# Side-chain changes in a minibinder for pyocin activator protein PrtN

## The starting design

The starting design is a 90-residue minibinder that lays two helices against its target, the pyocin activator protein PrtN.

Target sequence: MKQPTDLPSTAFMLAMRYQSQHIPLADVIKQYMPHLTYDYAHRRATEQSLPFPVFRSDPNSKKSAYLVRVSDLALWLDSVAEQAARDWKNVNE

Starting binder sequence: GLRTLKKILKKLLQLRAILIEILTTLFAAGNYYYYLYKYGDDDDISDEDRRRYKRIHDIIVKIAYKLDRILSKINQALAIVRAAIAAAQA

The binder meets two patches of the target. Near the target's C-terminus, Lys6, Leu9, Lys10 and Leu13 of binder helix 1 rest against a helix bearing Asp87, Asn90 and Val91. From binder helix 2, Arg82 touches target Gln83 and pairs with Asp87, while Gln89 hydrogen-bonds to target Asn90.

The other patch is the target's loop from Pro34 to Thr37 and the helix that follows. Binder Ile20, Leu23, Thr24 and Phe27 line the loop, and binder Tyr65 and Asp68 meet target Tyr40.

Every structure here, like every gain, loss or tie, is a computational estimate rather than a measurement. Each candidate makes one change to the incumbent, the best design so far, and is compared with it.

## Leucine 9 to phenylalanine

Binder Leu9 sits against target Asp87, Asn90 and Val91. With phenylalanine there, the candidate scores far below the incumbent. No reliable binding arrangement is predicted, possibly because the rigid ring is too large for the space leucine fills.

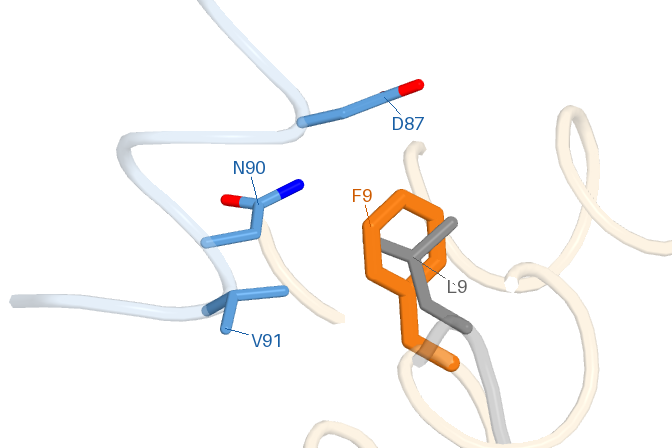
Leucine 9 to phenylalanine, with the old side chain in gray, the new one in orange, and target Asp87, Asn90 and Val91 in blue. These views use one predicted model apiece and draw its polar contacts as dashes; a bond that most other predictions lack is treated as absent in the text.

## Leucine 9 to asparagine

Asparagine offers the same three target residues a polar side chain of roughly leucine's size. It scores far below the incumbent, and the binder's placement is again uncertain. Size alone seems insufficient: an amide is costly to bury without hydrogen-bond partners.

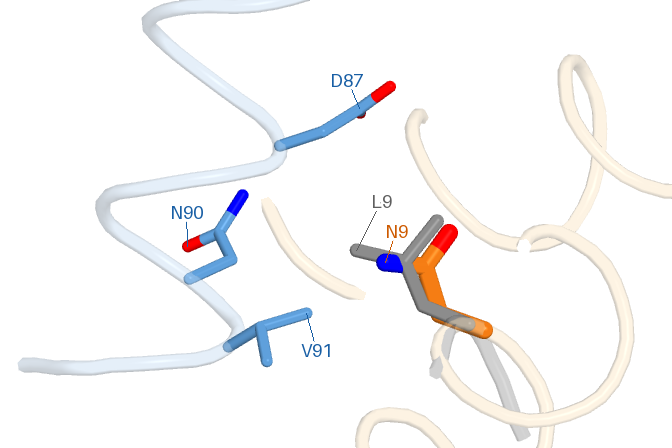
Leucine 9 to asparagine, overlaid on the earlier pose beside target Asp87, Asn90 and Val91.

## Leucine 23 to methionine

On binder helix 1, Leu23 leans on target His35. Methionine scores above the incumbent and is carried forward. It keeps the His35 contact, and elsewhere binder Asp68 gains a salt bridge to target Arg44. The flexible, unbranched chain may let the binder settle more comfortably against the loop.

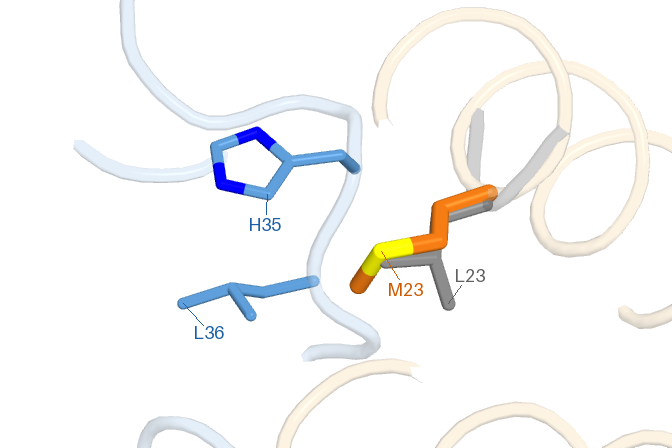
Leucine 23 to methionine, with target His35 and Leu36.

## Threonine 24 to isoleucine

Binder Thr24 touches Pro34 in the target loop. The isoleucine candidate scores about level with the incumbent, so threonine stays. Isoleucine reaches both Pro34 and His35, but binder Ile20 leaves His35 and the new salt bridge disappears. The gains and losses may cancel.

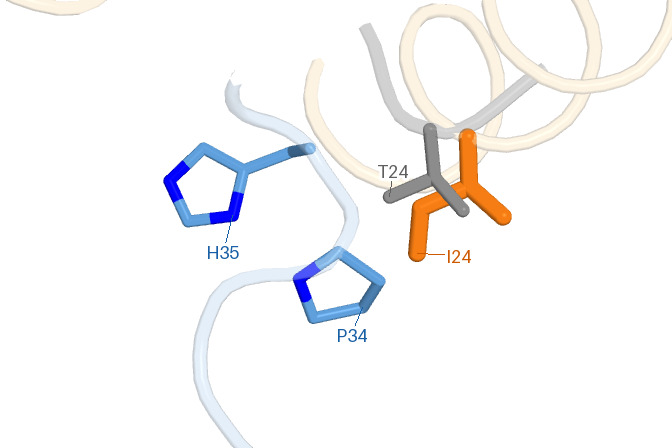
Threonine 24 to isoleucine, with target Pro34 and His35.

## Leucine 71 to glutamine

Leu71, on binder helix 2, only grazes target His35. Glutamine scores below the incumbent. It makes no lasting target contact, and binder Ile20 loses His35, although binder Asn31 gains a hydrogen bond to the backbone of target Tyr38. Since leucine contributes so little directly, its value may lie in packing the binder's own helices together.

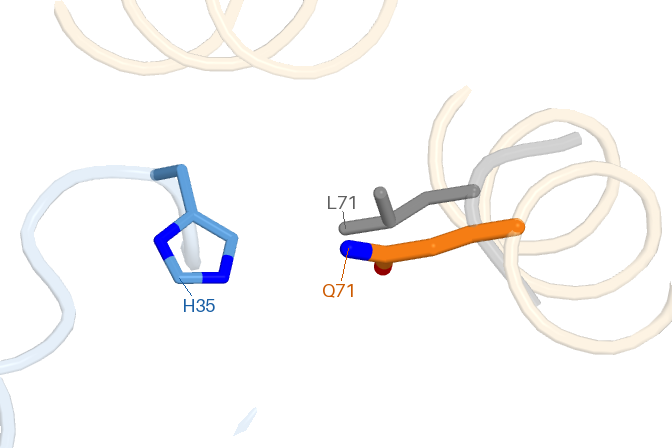
Leucine 71 to glutamine, near target His35.

## Phenylalanine 27 to leucine

In the incumbent, binder Phe27 lies against target Leu36 and Thr37. Leucine scores about the same and is not kept. It touches both residues and His35, while the salt bridge to target Arg44 is lost. The aromatic ring appears dispensable.

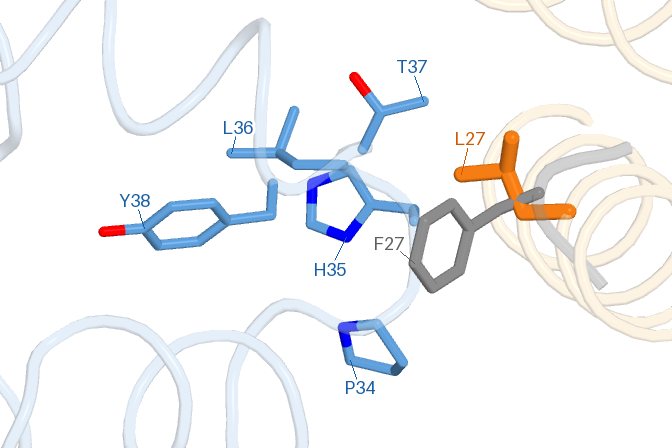
Phenylalanine 27 to leucine, along target residues Pro34 to Tyr38.

## Arginine 82 to proline

Binder Arg82 rests on target Gln83 and forms a salt bridge with Asp87. The proline candidate scores far below the incumbent, with no dependable model of the complex. Proline removes both charge and reach, and its lack of a backbone NH probably disturbs helix 2 as well. This change cannot separate those effects.

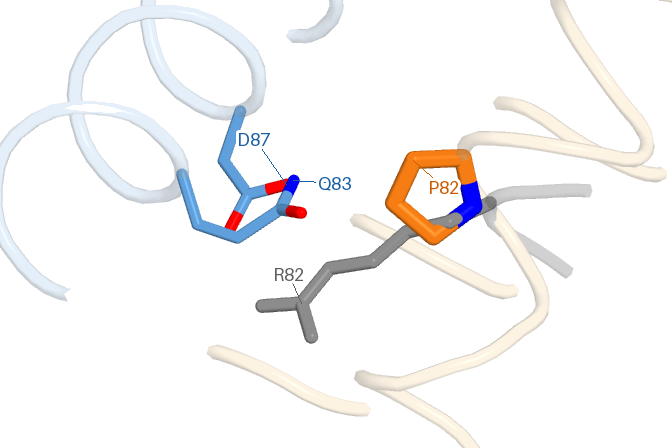
Arginine 82 to proline, overlaid on the earlier pose beside target Gln83 and Asp87.

## Methionine 23 to tyrosine

Binder Met23 contacts target His35. With tyrosine in its place, the design scores below the incumbent. Tyrosine still meets His35, but binder Ile20 no longer does. A bulky ring presumably adapts to the loop less easily than methionine.

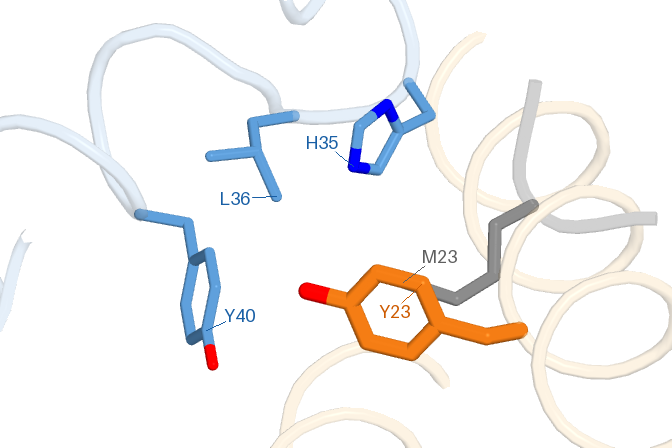
Methionine 23 to tyrosine, with target His35, Leu36 and Tyr40.

## Aspartate 68 to glutamate

Binder Asp68 lies against target Tyr40, hydrogen-bonds to it and pairs with Arg44. Glutamate, one carbon longer, scores on a par with the incumbent, and aspartate remains. The new side chain touches target Leu36 and Tyr40 but makes neither polar interaction, so added packing may compensate for them.

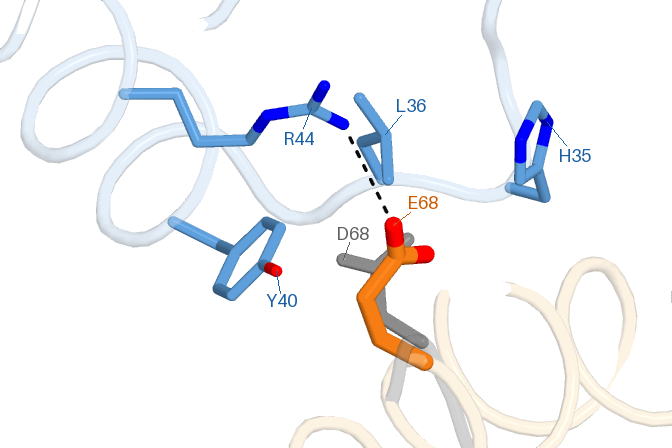
Aspartate 68 to glutamate, with target His35, Leu36, Tyr40 and Arg44.

## Threonine 24 to arginine

Here a long, charged side chain replaces the binder threonine that touches target Pro34. The candidate roughly ties with the incumbent, which stands. Like isoleucine, arginine contacts Pro34 and His35, probably using its hydrocarbon stem while its charge stays in water.

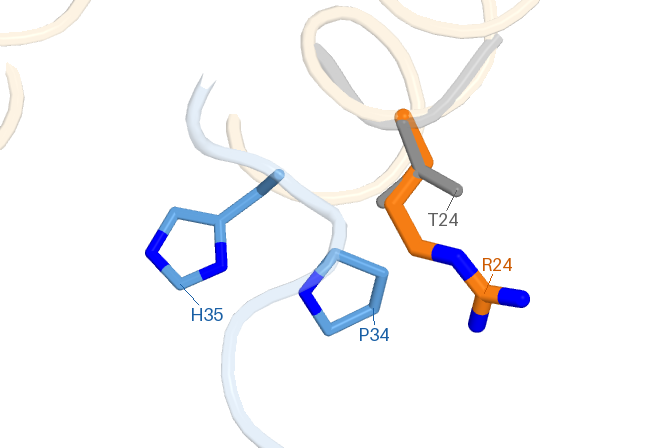
Threonine 24 to arginine, with target Pro34 and His35.

## Threonine 24 to asparagine

Asparagine puts a short amide where binder Thr24 meets target Pro34. It scores below the incumbent. The side chain touches His35 instead of Pro34, and binder Ile20 loses His35. Isoleucine sheds that same Ile20 contact without penalty, so the likelier cause is the loss of Pro34, which both tolerated replacements still touch.

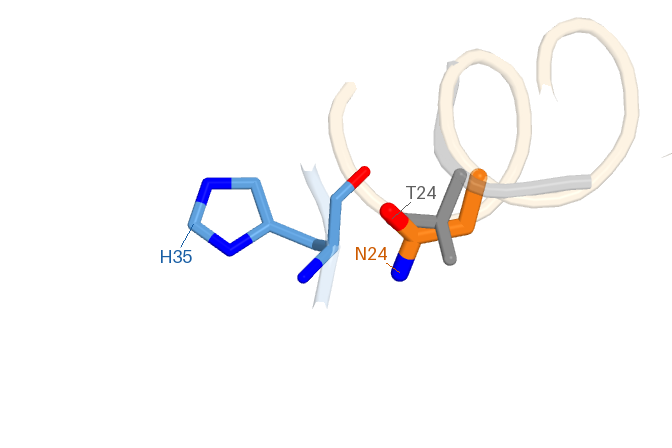
Threonine 24 to asparagine near target His35, with the old binder overlaid on the new pose.

## Glutamine 89 to leucine

At the end of binder helix 2, Gln89 hydrogen-bonds to target Asn90. Leucine scores about even with the incumbent and is not adopted. It merely brushes Asn90, suggesting that the hydrogen bond is worth little, as is common where water competes at an interface's edge.

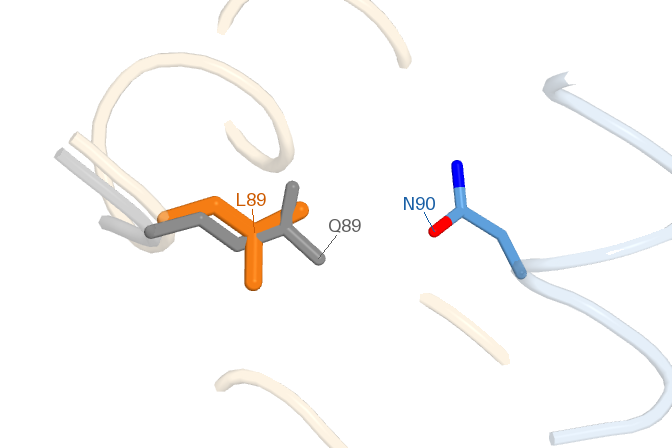
Glutamine 89 to leucine, beside target Asn90.

## Arginine 82 to threonine

Threonine replaces the binder arginine that reaches target Gln83 and Asp87. This candidate scores far below the incumbent and cannot be placed on the target with confidence. Threonine keeps the backbone NH that proline lacks, so their shared loss of a long, positive side chain is the likely explanation, though threonine is also a mediocre helix former.

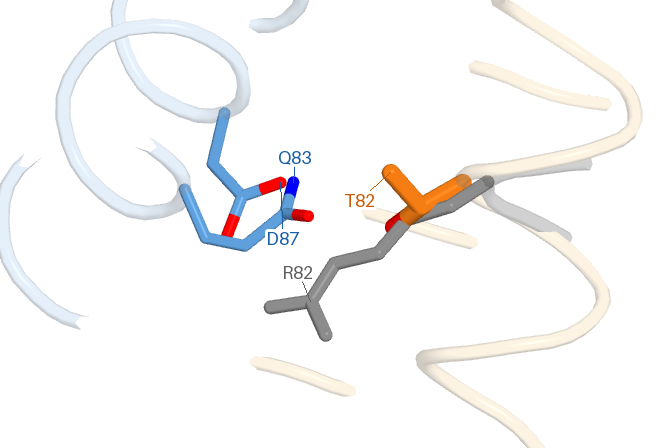
Arginine 82 to threonine, overlaid on the earlier pose beside target Gln83 and Asp87.

## Leucine 9 to histidine

Histidine brings a polar ring to binder Leu9's place among target Asp87, Asn90 and Val91. It scores far below the incumbent, and no trustworthy pose emerges. Taken with phenylalanine and asparagine, this suggests that the site needs both leucine's shape and its nonpolar character.

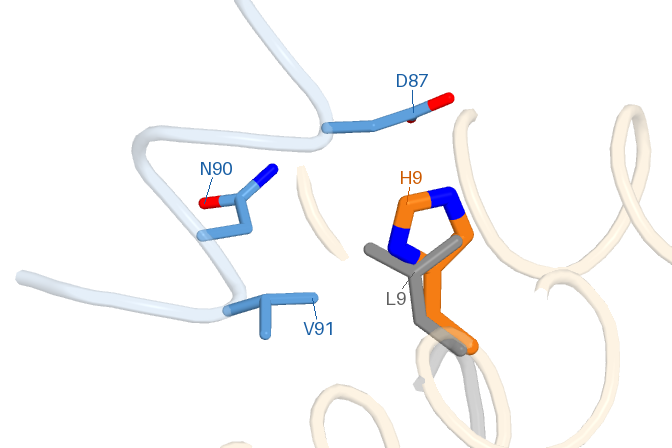
Leucine 9 to histidine, overlaid on the earlier pose beside target Asp87, Asn90 and Val91.

## Phenylalanine 27 to alanine

This change trims binder Phe27, which contacts target Leu36 and Thr37, to a methyl group. The candidate scores far above the incumbent and takes its place, with Met23 retained.

Ala27 touches target His35, Leu36 and Thr37. Binder Asn31 gains a hydrogen bond to the backbone of target Tyr38, and binder His57 meets target Asp39, while Ile20 loses its contact. A very small side chain probably lets the helices approach the loop more closely, whereas leucine may still be large enough to hold them off.

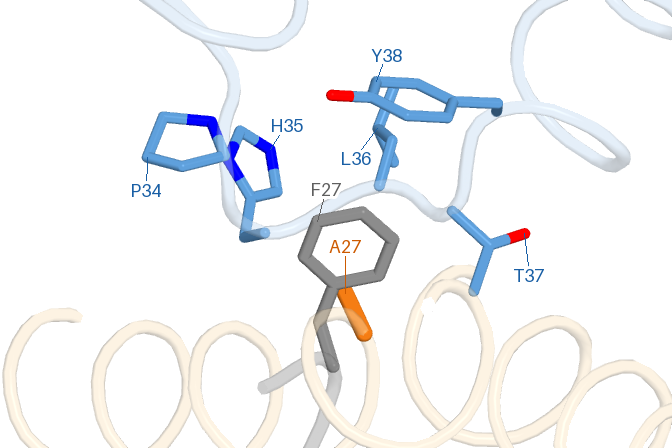
Phenylalanine 27 to alanine, along target residues Pro34 to Tyr38.

## Tyrosine 65 to arginine

Tyr65 of binder helix 2 now lies against target Tyr40 and Arg43. Arginine scores much the same as the incumbent, so tyrosine stays. It preserves the Tyr40 contact but brings a positive charge near Arg43. Any repulsion appears modest, perhaps because water screens it.

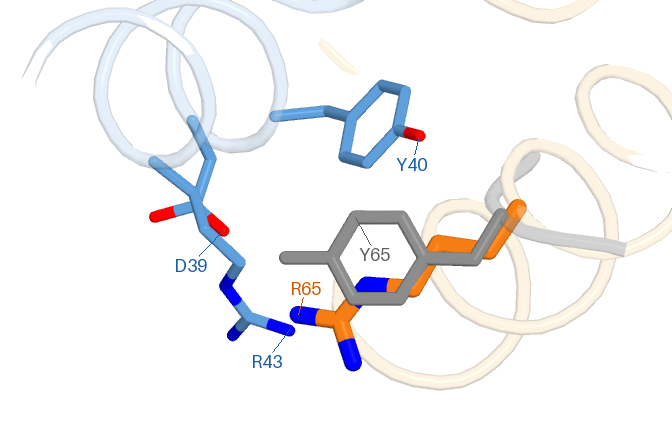
Tyrosine 65 to arginine, with target Asp39, Tyr40 and Arg43.

## Alanine 64 to asparagine

Ala64, on binder helix 2, scarcely reaches target Thr37. The asparagine candidate scores above the incumbent and succeeds it. Asn64 hydrogen-bonds to the target backbone at His35 and Thr37 and fits against Leu36 and Thr37, while binder Val61 also gains contact with Thr37. Loops often leave backbone groups unpaired, and the amide likely helps by supplying partners.

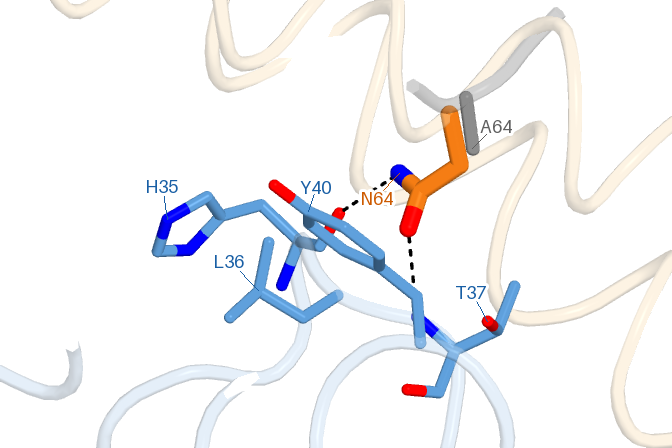
Alanine 64 to asparagine, with target His35, Leu36, Thr37 and Tyr40.

## Lysine 10 to tyrosine

Binder Lys10 rests on target Val91. Tyrosine scores about level with the incumbent, and lysine is retained. The ring makes the same contact, so either side chain seems to offer valine enough nonpolar surface.

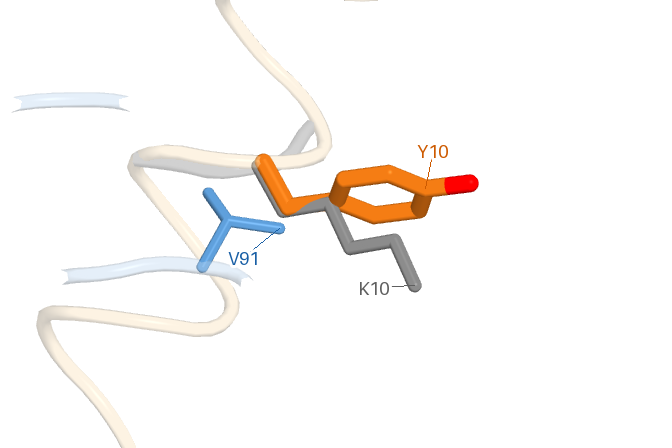
Lysine 10 to tyrosine, beside target Val91.

## The final design

The best design carries three changes: leucine 23 to methionine, phenylalanine 27 to alanine and alanine 64 to asparagine. It scores far above the starting design, and its interface is predicted with confidence.

Final binder sequence: GLRTLKKILKKLLQLRAILIEIMTTLAAAGNYYYYLYKYGDDDDISDEDRRRYKRIHDIIVKINYKLDRILSKINQALAIVRAAIAAAQA

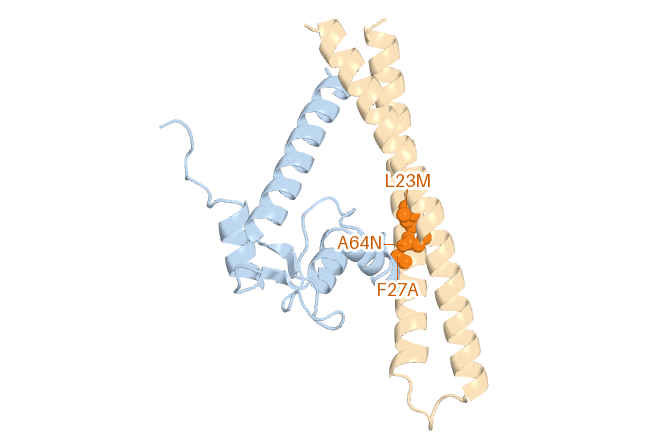
The final complex, with the target in pale blue, the binder in pale orange and the side chains that differ from the start as orange spheres.

## What PrtN wants from a binder

At the target's C-terminal helix, the predictions favor two binder anchors: a nonpolar leucine at position 9, against Asp87 and Val91, and an arginine at 82, paired with Asp87. They weigh heavily against rings or polar groups at 9, and against proline or threonine at 82.

At the target loop, they favor a close fit, with flexible methionine at binder position 23, small alanine at 27, and asparagines at 31 and 64 to hydrogen-bond with the backbone in and beside the loop. Binder positions 10, 65, 68 and 89 each tolerate the one alternative tried, and position 24 accepts varied side chains that keep touching target Pro34. For predicted binding at this patch, the things to avoid are bulk at 27, tyrosine at 23, asparagine at 24 and polar glutamine in place of Leu71.